# A minibinder against a Legionella helix-turn-helix protein

The binder covers a mostly helical surface of a Legionella helix-turn-helix protein, where aromatic and aliphatic side chains lie beside acidic and basic ones.

Target sequence: MNDYIGSSFDEFLEEENLWVEMEVLAIKRPLIKQIAEYLKENKLSKTDFAKQMKINVSQLNRFLDSKNANLNLKNLVALAKALGKQVEVNFVD

Starting binder, 70 residues in three helices: SSLAEIEARLERLIRDGAERLRREGETAREGSEILREILREAGEILSSVDDPSDAAGLRQRVVERLMELL

The two are predicted to dock like this:
Amino acid sequence: MNDYIGSSFDEFLEEENLWVEMEVLAIKRPLIKQIAEYLKENKLSKTDFAKQMKINVSQLNRFLDSKNANLNLKNLVALAKALGKQVEVNFVD
Amino acid sequence: SSLAEIEARLERLIRDGAERLRREGETAREGSEILREILREAGEILSSVDDPSDAAGLRQRVVERLMELL
């Protein structure tokens, strides 16, 4: 049962814009794992992978930084394509 | 509950939650859902803290600690 009950913690998270940042980090974590596993299985360095994807190594490093809540949709799609995967995005309850 | 007991509950929640994210958060959706559960539970525990200064400090620490473990 999805009952929303407001709390001072919820207010704190929203006022500090922390909810969005933490949500992005939680979303990124499994994606970073998938990329790391791909690199290990294919014996690719991050530099080699960035070249293969034709993206800036700096952009790849920013995405792989588990503490960086910035997420660029264009880069996400490029990463998925390099992995042979697709991105699905929906707004859900 | 004493403040120390509340702090211990929060630390266990955060540590267990971060481990769930590592093991069970295989998709962005799963990661988001697990995080939402962790934050909801943290809010419930924090609601039992009477002293506003203690509550403010604990809220800050919960977020800092969780971000370190993500």

All structures and binding effects described here come from computational prediction rather than measurement. Each design makes replacements in the reference, the best binder so far. Replaced residues always belong to the binder, and target residues are marked as such.

## Helix 2 and its neighbours

The first design puts valine in place of both Ser32, which hydrogen-bonds to target Glu23, and Leu39, which lies against target Phe9, Leu13, Trp19 and Met22. Predicted affinity increases, and this becomes the reference. Val32 rests against target Glu23, Val39 keeps all its partners except Met22, and binder Val62 reaches target Phe9. Compact nonpolar side chains may seat the helix better, though neither valine is tested alone.

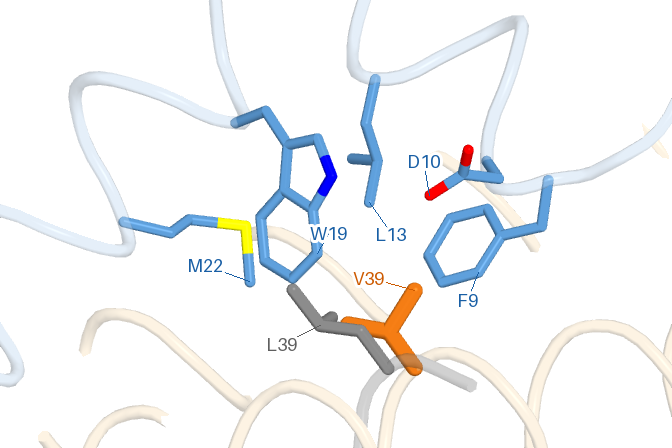
Valine in place of Leu39 near target Phe9, Leu13, Trp19 and Met22, with the old side chain gray, the new one orange and target residues blue. Only one of the repeated predictions is pictured each time, with dashes for its possible hydrogen bonds; some don't hold up in repeat predictions, and the text doesn't count them.

Leucine in place of Arg36 comes with phenylalanine in place of Leu66. Arg36 leans on target Trp19 and forms a salt bridge with target Glu23, while Leu66 touches target Met22. Predicted affinity is far lower. No reliable binding arrangement emerges, perhaps because the salt bridge is removed or the ring crowds the interface.

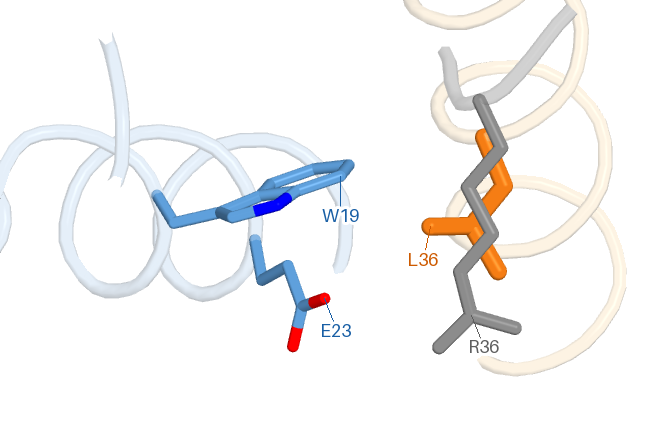
Leucine in place of Arg36, beside target Trp19 and Glu23.

Gly25 grazes target Arg29 and Pro30, and Val32 meets target Glu23. With tryptophan in place of Gly25 and histidine in place of Val32, the design is far inferior by the score. Its position on the target is uncertain; either larger side chain may lack room.

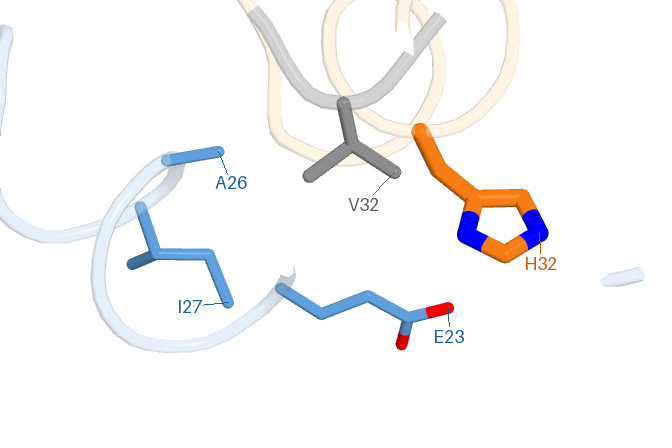
Histidine in place of Val32, near target Glu23, Ala26 and Ile27.

## Around the target's basic patch

The next design has glutamate in place of Arg22 and isoleucine in place of Leu69. Both old residues skim target Arg29, and Arg22 also approaches target Lys33. The result is a predicted gain, and both replacements carry forward. Glu22 forms salt bridges with both basic residues, and a backbone hydrogen bond links Ile69 to target Arg29. Complementary charge is a likely contributor.

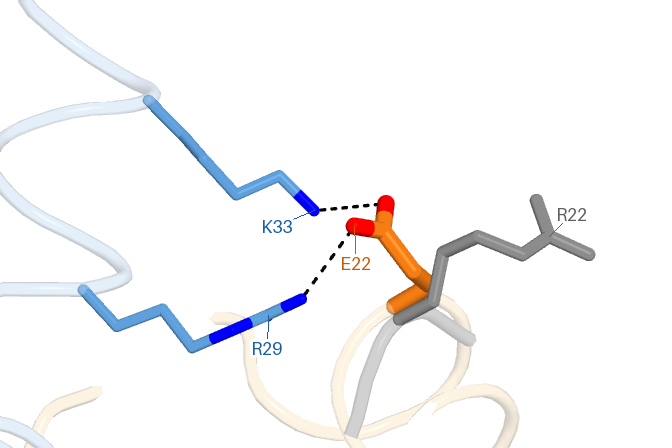
Glutamate in place of Arg22, with target Arg29 and Lys33.

Proline goes in place of Gly43, which lightly touches target Phe9, and phenylalanine in place of Leu70, which covers target Met22, Leu25 and Ala26. A large predicted loss follows. The binder shifts: Pro43 has no stable contact, Phe70 keeps only Ala26, and binder Ala42 and Leu46 leave target Phe9. Proline plausibly distorts helix 2, though the ring may also fit poorly.

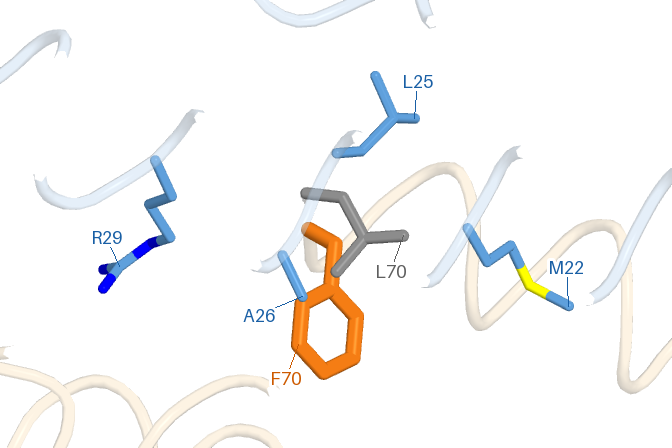
Phenylalanine in place of Leu70, near target Met22, Leu25, Ala26 and Arg29.

Serine in place of Glu22 is paired with phenylalanine in place of Arg59. In the reference, Glu22 bridges to target Arg29 and Lys33, and Arg59 lies against target Phe9 and Phe12. Predicted affinity decreases sharply. The binder cannot be placed with confidence. Serine cannot supply the salt bridges, and a rigid ring may be a poor substitute for flexible arginine.

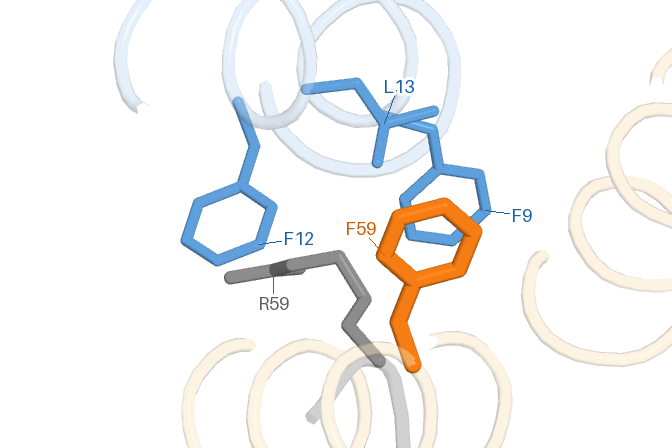
Phenylalanine in place of Arg59, beside target Phe9, Phe12 and Leu13.

Glu26 brushes target Pro30 and Gln34, while Met67 rests on target Met22. With leucine in place of Glu26 and isoleucine in place of Met67, predicted affinity is lower. Leu26 only grazes Pro30, and Ile67 instead meets target Lys67, adding a backbone hydrogen bond. That contact may not repay the loss of methionine's packing or of a polar loop residue.

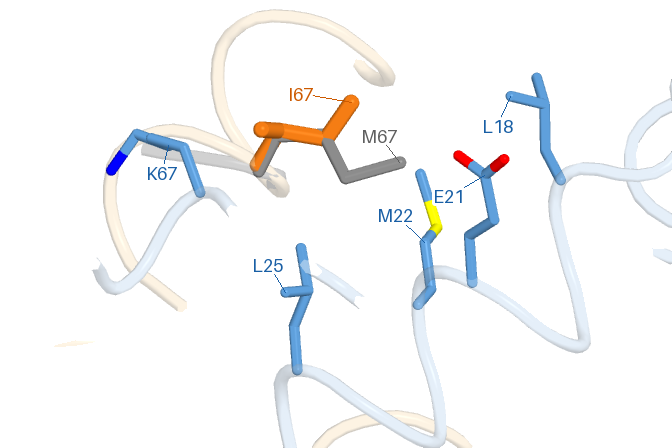
Isoleucine in place of Met67, with target Leu18, Met22, Leu25 and Lys67.

Another design puts isoleucine in place of the same Glu26 and asparagine in place of Leu70, the neighbour of target Met22, Leu25 and Ala26. It is inferior by the score. Ile26 skims target Pro30, while Asn70 keeps Leu25 and makes hydrogen bonds involving the target's Met22 backbone and Arg29. These polar contacts may be worth less than leucine's nonpolar cover, although the loop replacement could also be responsible.

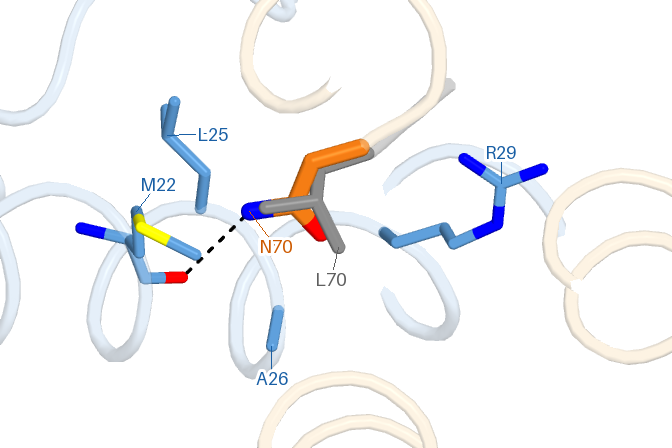
Asparagine in place of Leu70, near target Met22, Leu25, Ala26 and Arg29.

Aspartate in place of Glu22, the partner of target Arg29 and Lys33, accompanies serine in place of Gly31, which scarcely reaches target Ala26. Predicted affinity is higher, making this the reference. Asp22 keeps the Arg29 salt bridge and has a backbone hydrogen bond with Lys33. Ser31 settles against target Ala26 and Pro30, probably filling space that glycine leaves empty.

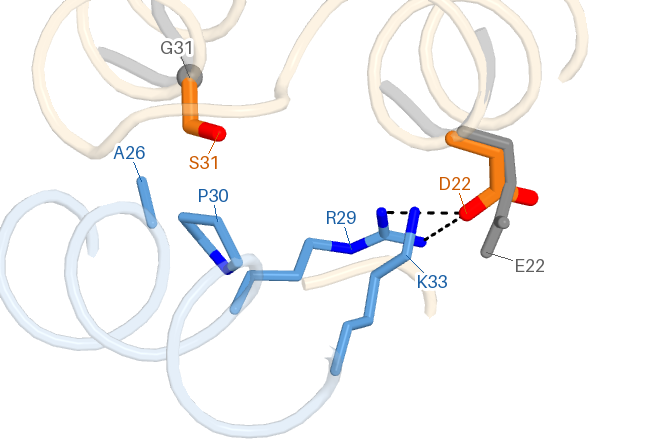
Aspartate in place of Glu22 and serine in place of Gly31, with target Ala26, Arg29, Pro30 and Lys33.

Leucine in place of Glu26, beside target Pro30 and Gln34, now comes with isoleucine in place of Val32, which contacts target Glu23 and Ile27. Predicted affinity decreases. Ile32 keeps only Ile27, Leu26 grazes Pro30, and binder Glu24 approaches the like-charged target Glu37. Isoleucine may be too large here, but every design with a nonpolar residue at binder position 26 also scores lower.

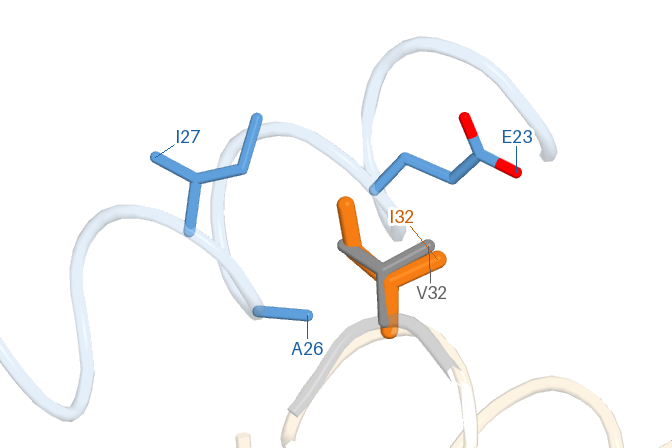
Isoleucine in place of Val32, near target Glu23, Ala26 and Ile27.

Target Arg29 is touched lightly by Ala18 and more fully by Leu21. Methionine in place of Ala18 and phenylalanine in place of Leu21 leave predicted affinity about the same, so the reference stays. Each new residue meets Arg29 much as before, suggesting that extra bulk adds little there.

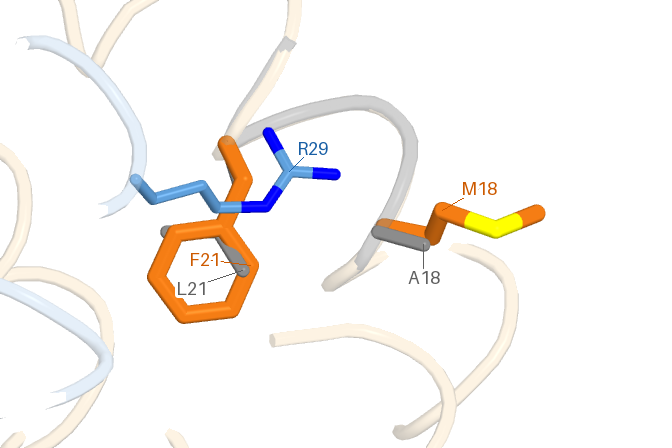
Phenylalanine in place of Leu21 and methionine in place of Ala18, beside target Arg29.

## The target's aromatic patch and Glu23

Isoleucine goes in place of Val63, which contacts target Phe9, Leu18 and Met22, and glutamine in place of Glu68, which has no stable partner. The design is level by the score and is not kept. Ile63 additionally reaches target Phe12 and Leu13, while Gln68 stays free. The contacts do not explain why this wider packing brings no gain.

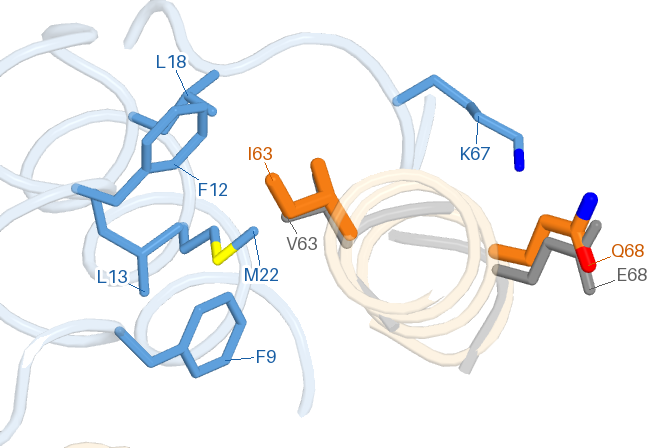
Isoleucine in place of Val63 and glutamine in place of Glu68, with target Phe9, Phe12, Leu13, Leu18, Met22 and Lys67.

Ala42 sits against target Phe9, whereas Glu44 makes no lasting contact. With isoleucine in place of Ala42 and aspartate in place of Glu44, predicted affinity is essentially unchanged, and the reference stands. Ile42 still meets Phe9 and Asp44 has no partner, so both positions appear tolerant.

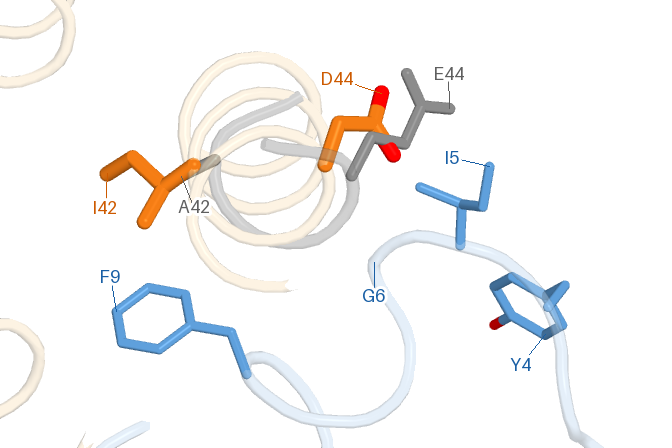
Isoleucine in place of Ala42 and aspartate in place of Glu44, near target Tyr4, Ile5, Gly6 and Phe9.

Arginine in place of Asp22 and serine in place of Val32 restore two starting residues. Asp22 engages target Arg29 and Lys33, and Val32 touches target Glu23 and Ile27. The pair gives a predicted loss. Arg22 retains the backbone hydrogen bond with Lys33 but no salt bridge, and Ser32 trades packing for a hydrogen bond to Glu23. This fits a preference for an acid and a valine at these positions without separating their effects.

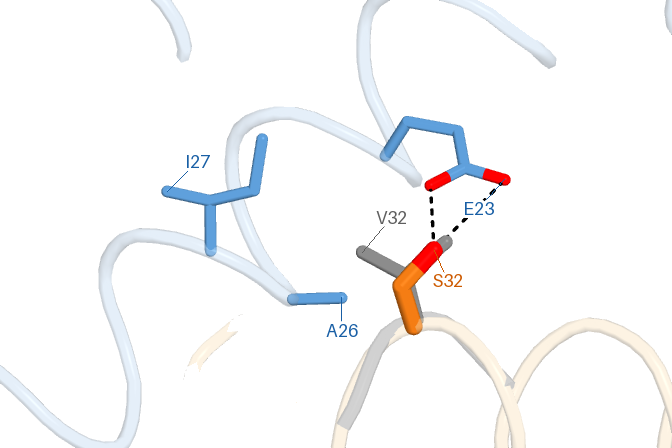
Serine in place of Val32, beside target Glu23, Ala26 and Ile27.

Tyrosine in place of the binder's own Arg29, which lacks a steady partner, joins isoleucine in place of Val62, which touches target Phe9. Predicted affinity hardly moves, and neither is retained. Tyr29 reaches target Val92 and Ile62 stays on Phe9, but binder Leu70 loses its backbone hydrogen bond with target Arg29. These changes may cancel, or each may be minor.

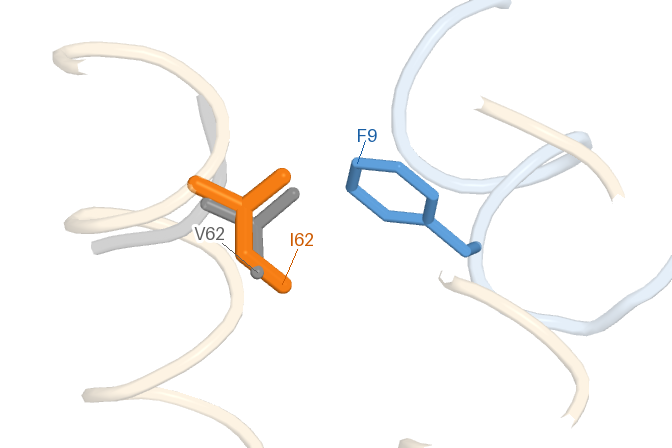
Isoleucine in place of Val62, next to target Phe9.

Next come aspartate in place of Val32, which lies on target Glu23 and Ile27, and phenylalanine in place of Gln60, which skims target Phe12. By the score, this design is inferior. Phe60 rests against Phe12, but Asp32 loses Ile27 and brings a negative charge close to Glu23. Repulsion between the acids is a likely cost.

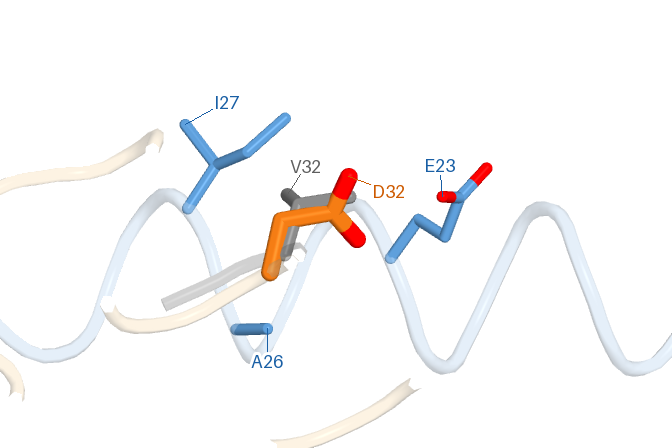
Aspartate in place of Val32, with target Glu23, Ala26 and Ile27.

Arg36 engages target Trp19 and Glu23, and Arg59 contacts target Phe9 and Phe12. With serine in place of Arg36 and tryptophan in place of Arg59, predicted affinity is lower. Neither new residue holds a steady contact. Arginine probably suits these sites because its long chain can lie along aromatic rings, with the added benefit of a salt bridge from Arg36.

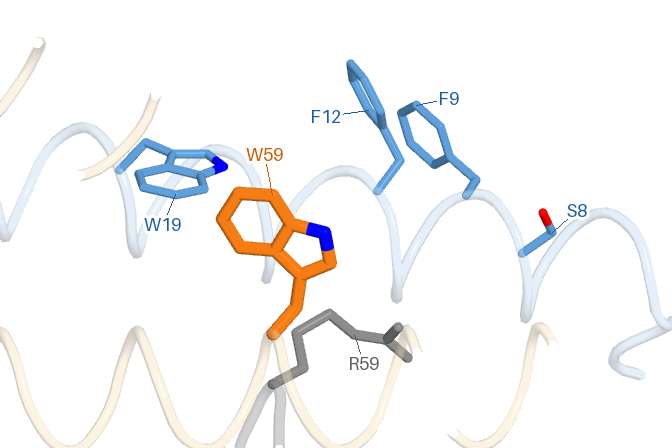
Tryptophan in place of Arg59, near target Ser8, Phe9, Phe12 and Trp19.

## The rim of the interface

Glutamate goes in place of Asp22, which contacts target Arg29 and Lys33, and aspartate in place of the unpartnered Glu68. The design is comparable by the score and is not adopted. Glu22 forms salt bridges with both basic residues, and Asp68 forms one with target Lys67. Either acid seems to serve at binder position 22, and further salt bridges may add little because water competes for them.

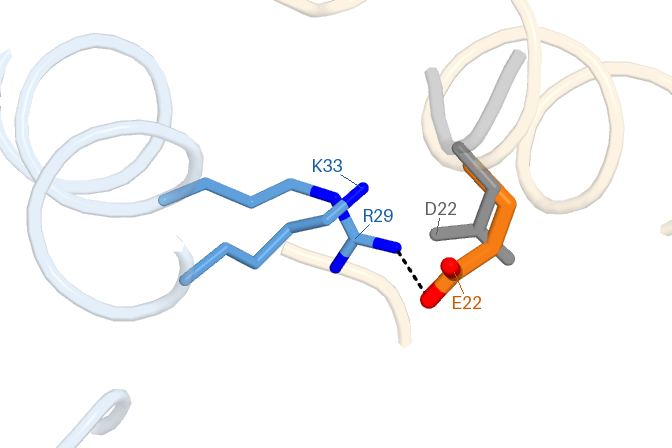
Glutamate in place of Asp22, beside target Arg29 and Lys33.

Tyrosine in place of Glu44, which has no stable contact, is combined with valine in place of Leu46, which touches target Phe9. There is no clear predicted gain or loss, and the reference remains. Neither new residue contacts the target steadily, suggesting that the packing of Leu46 contributes little.

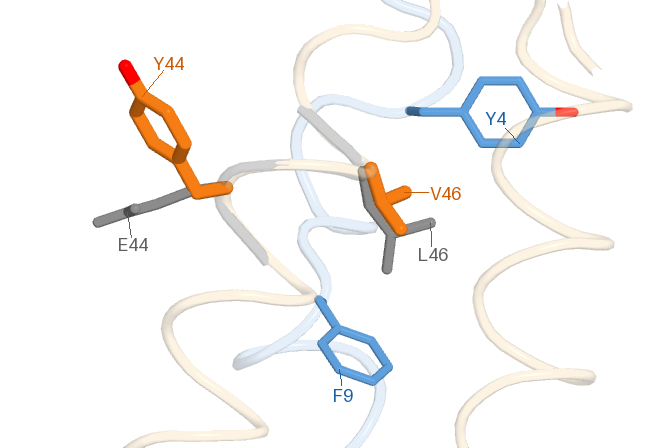
Valine in place of Leu46 and tyrosine in place of Glu44, with target Tyr4 and Phe9.

## The whole interface

The best design has aspartate in place of Arg22, serine in place of Gly31, valine in place of both Ser32 and Leu39, and isoleucine in place of Leu69. Its predicted affinity is far higher than that of the starting binder, and its interface is modelled with confidence.

Final sequence: SSLAEIEARLERLIRDGAERLDREGETARESVEILREIVREAGEILSSVDDPSDAAGLRQRVVERLMEIL

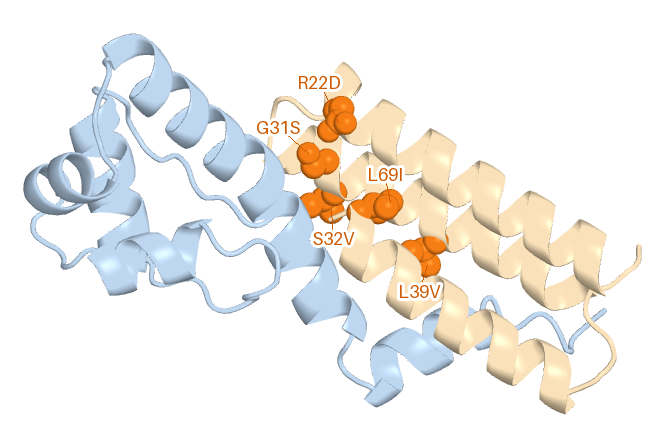
The final complex, with the target pale blue, the binder pale orange and side chains that differ from the start as orange spheres.

The predictions favor an aliphatic binder face, built from Leu35, Val39, Val62, Val63, Leu66, Met67 and Leu70, over the target's Phe9, Trp19, Met22 and their neighbours. Binder Arg36 and Arg59 flank it against the target's aromatic rings, and Arg36 pairs with target Glu23. They also favor an acid at binder position 22 facing target Arg29 and Lys33, a small serine at 31 against target Ala26 and Pro30, and a compact valine at 32 against target Glu23 and Ile27.

Because replacements come in pairs, these individual preferences are inferences. On the binder, the predictions argue against proline within helix 2, bulk at 25, nonpolar residues at 26, and polar or larger residues at 32. They also discourage giving up the acid at 22, either flanking arginine, or the packing of Met67 and Leu70. Larger nonpolar side chains at 18, 21, 42, 62 and 63 appear tolerated, but bring no predicted gain.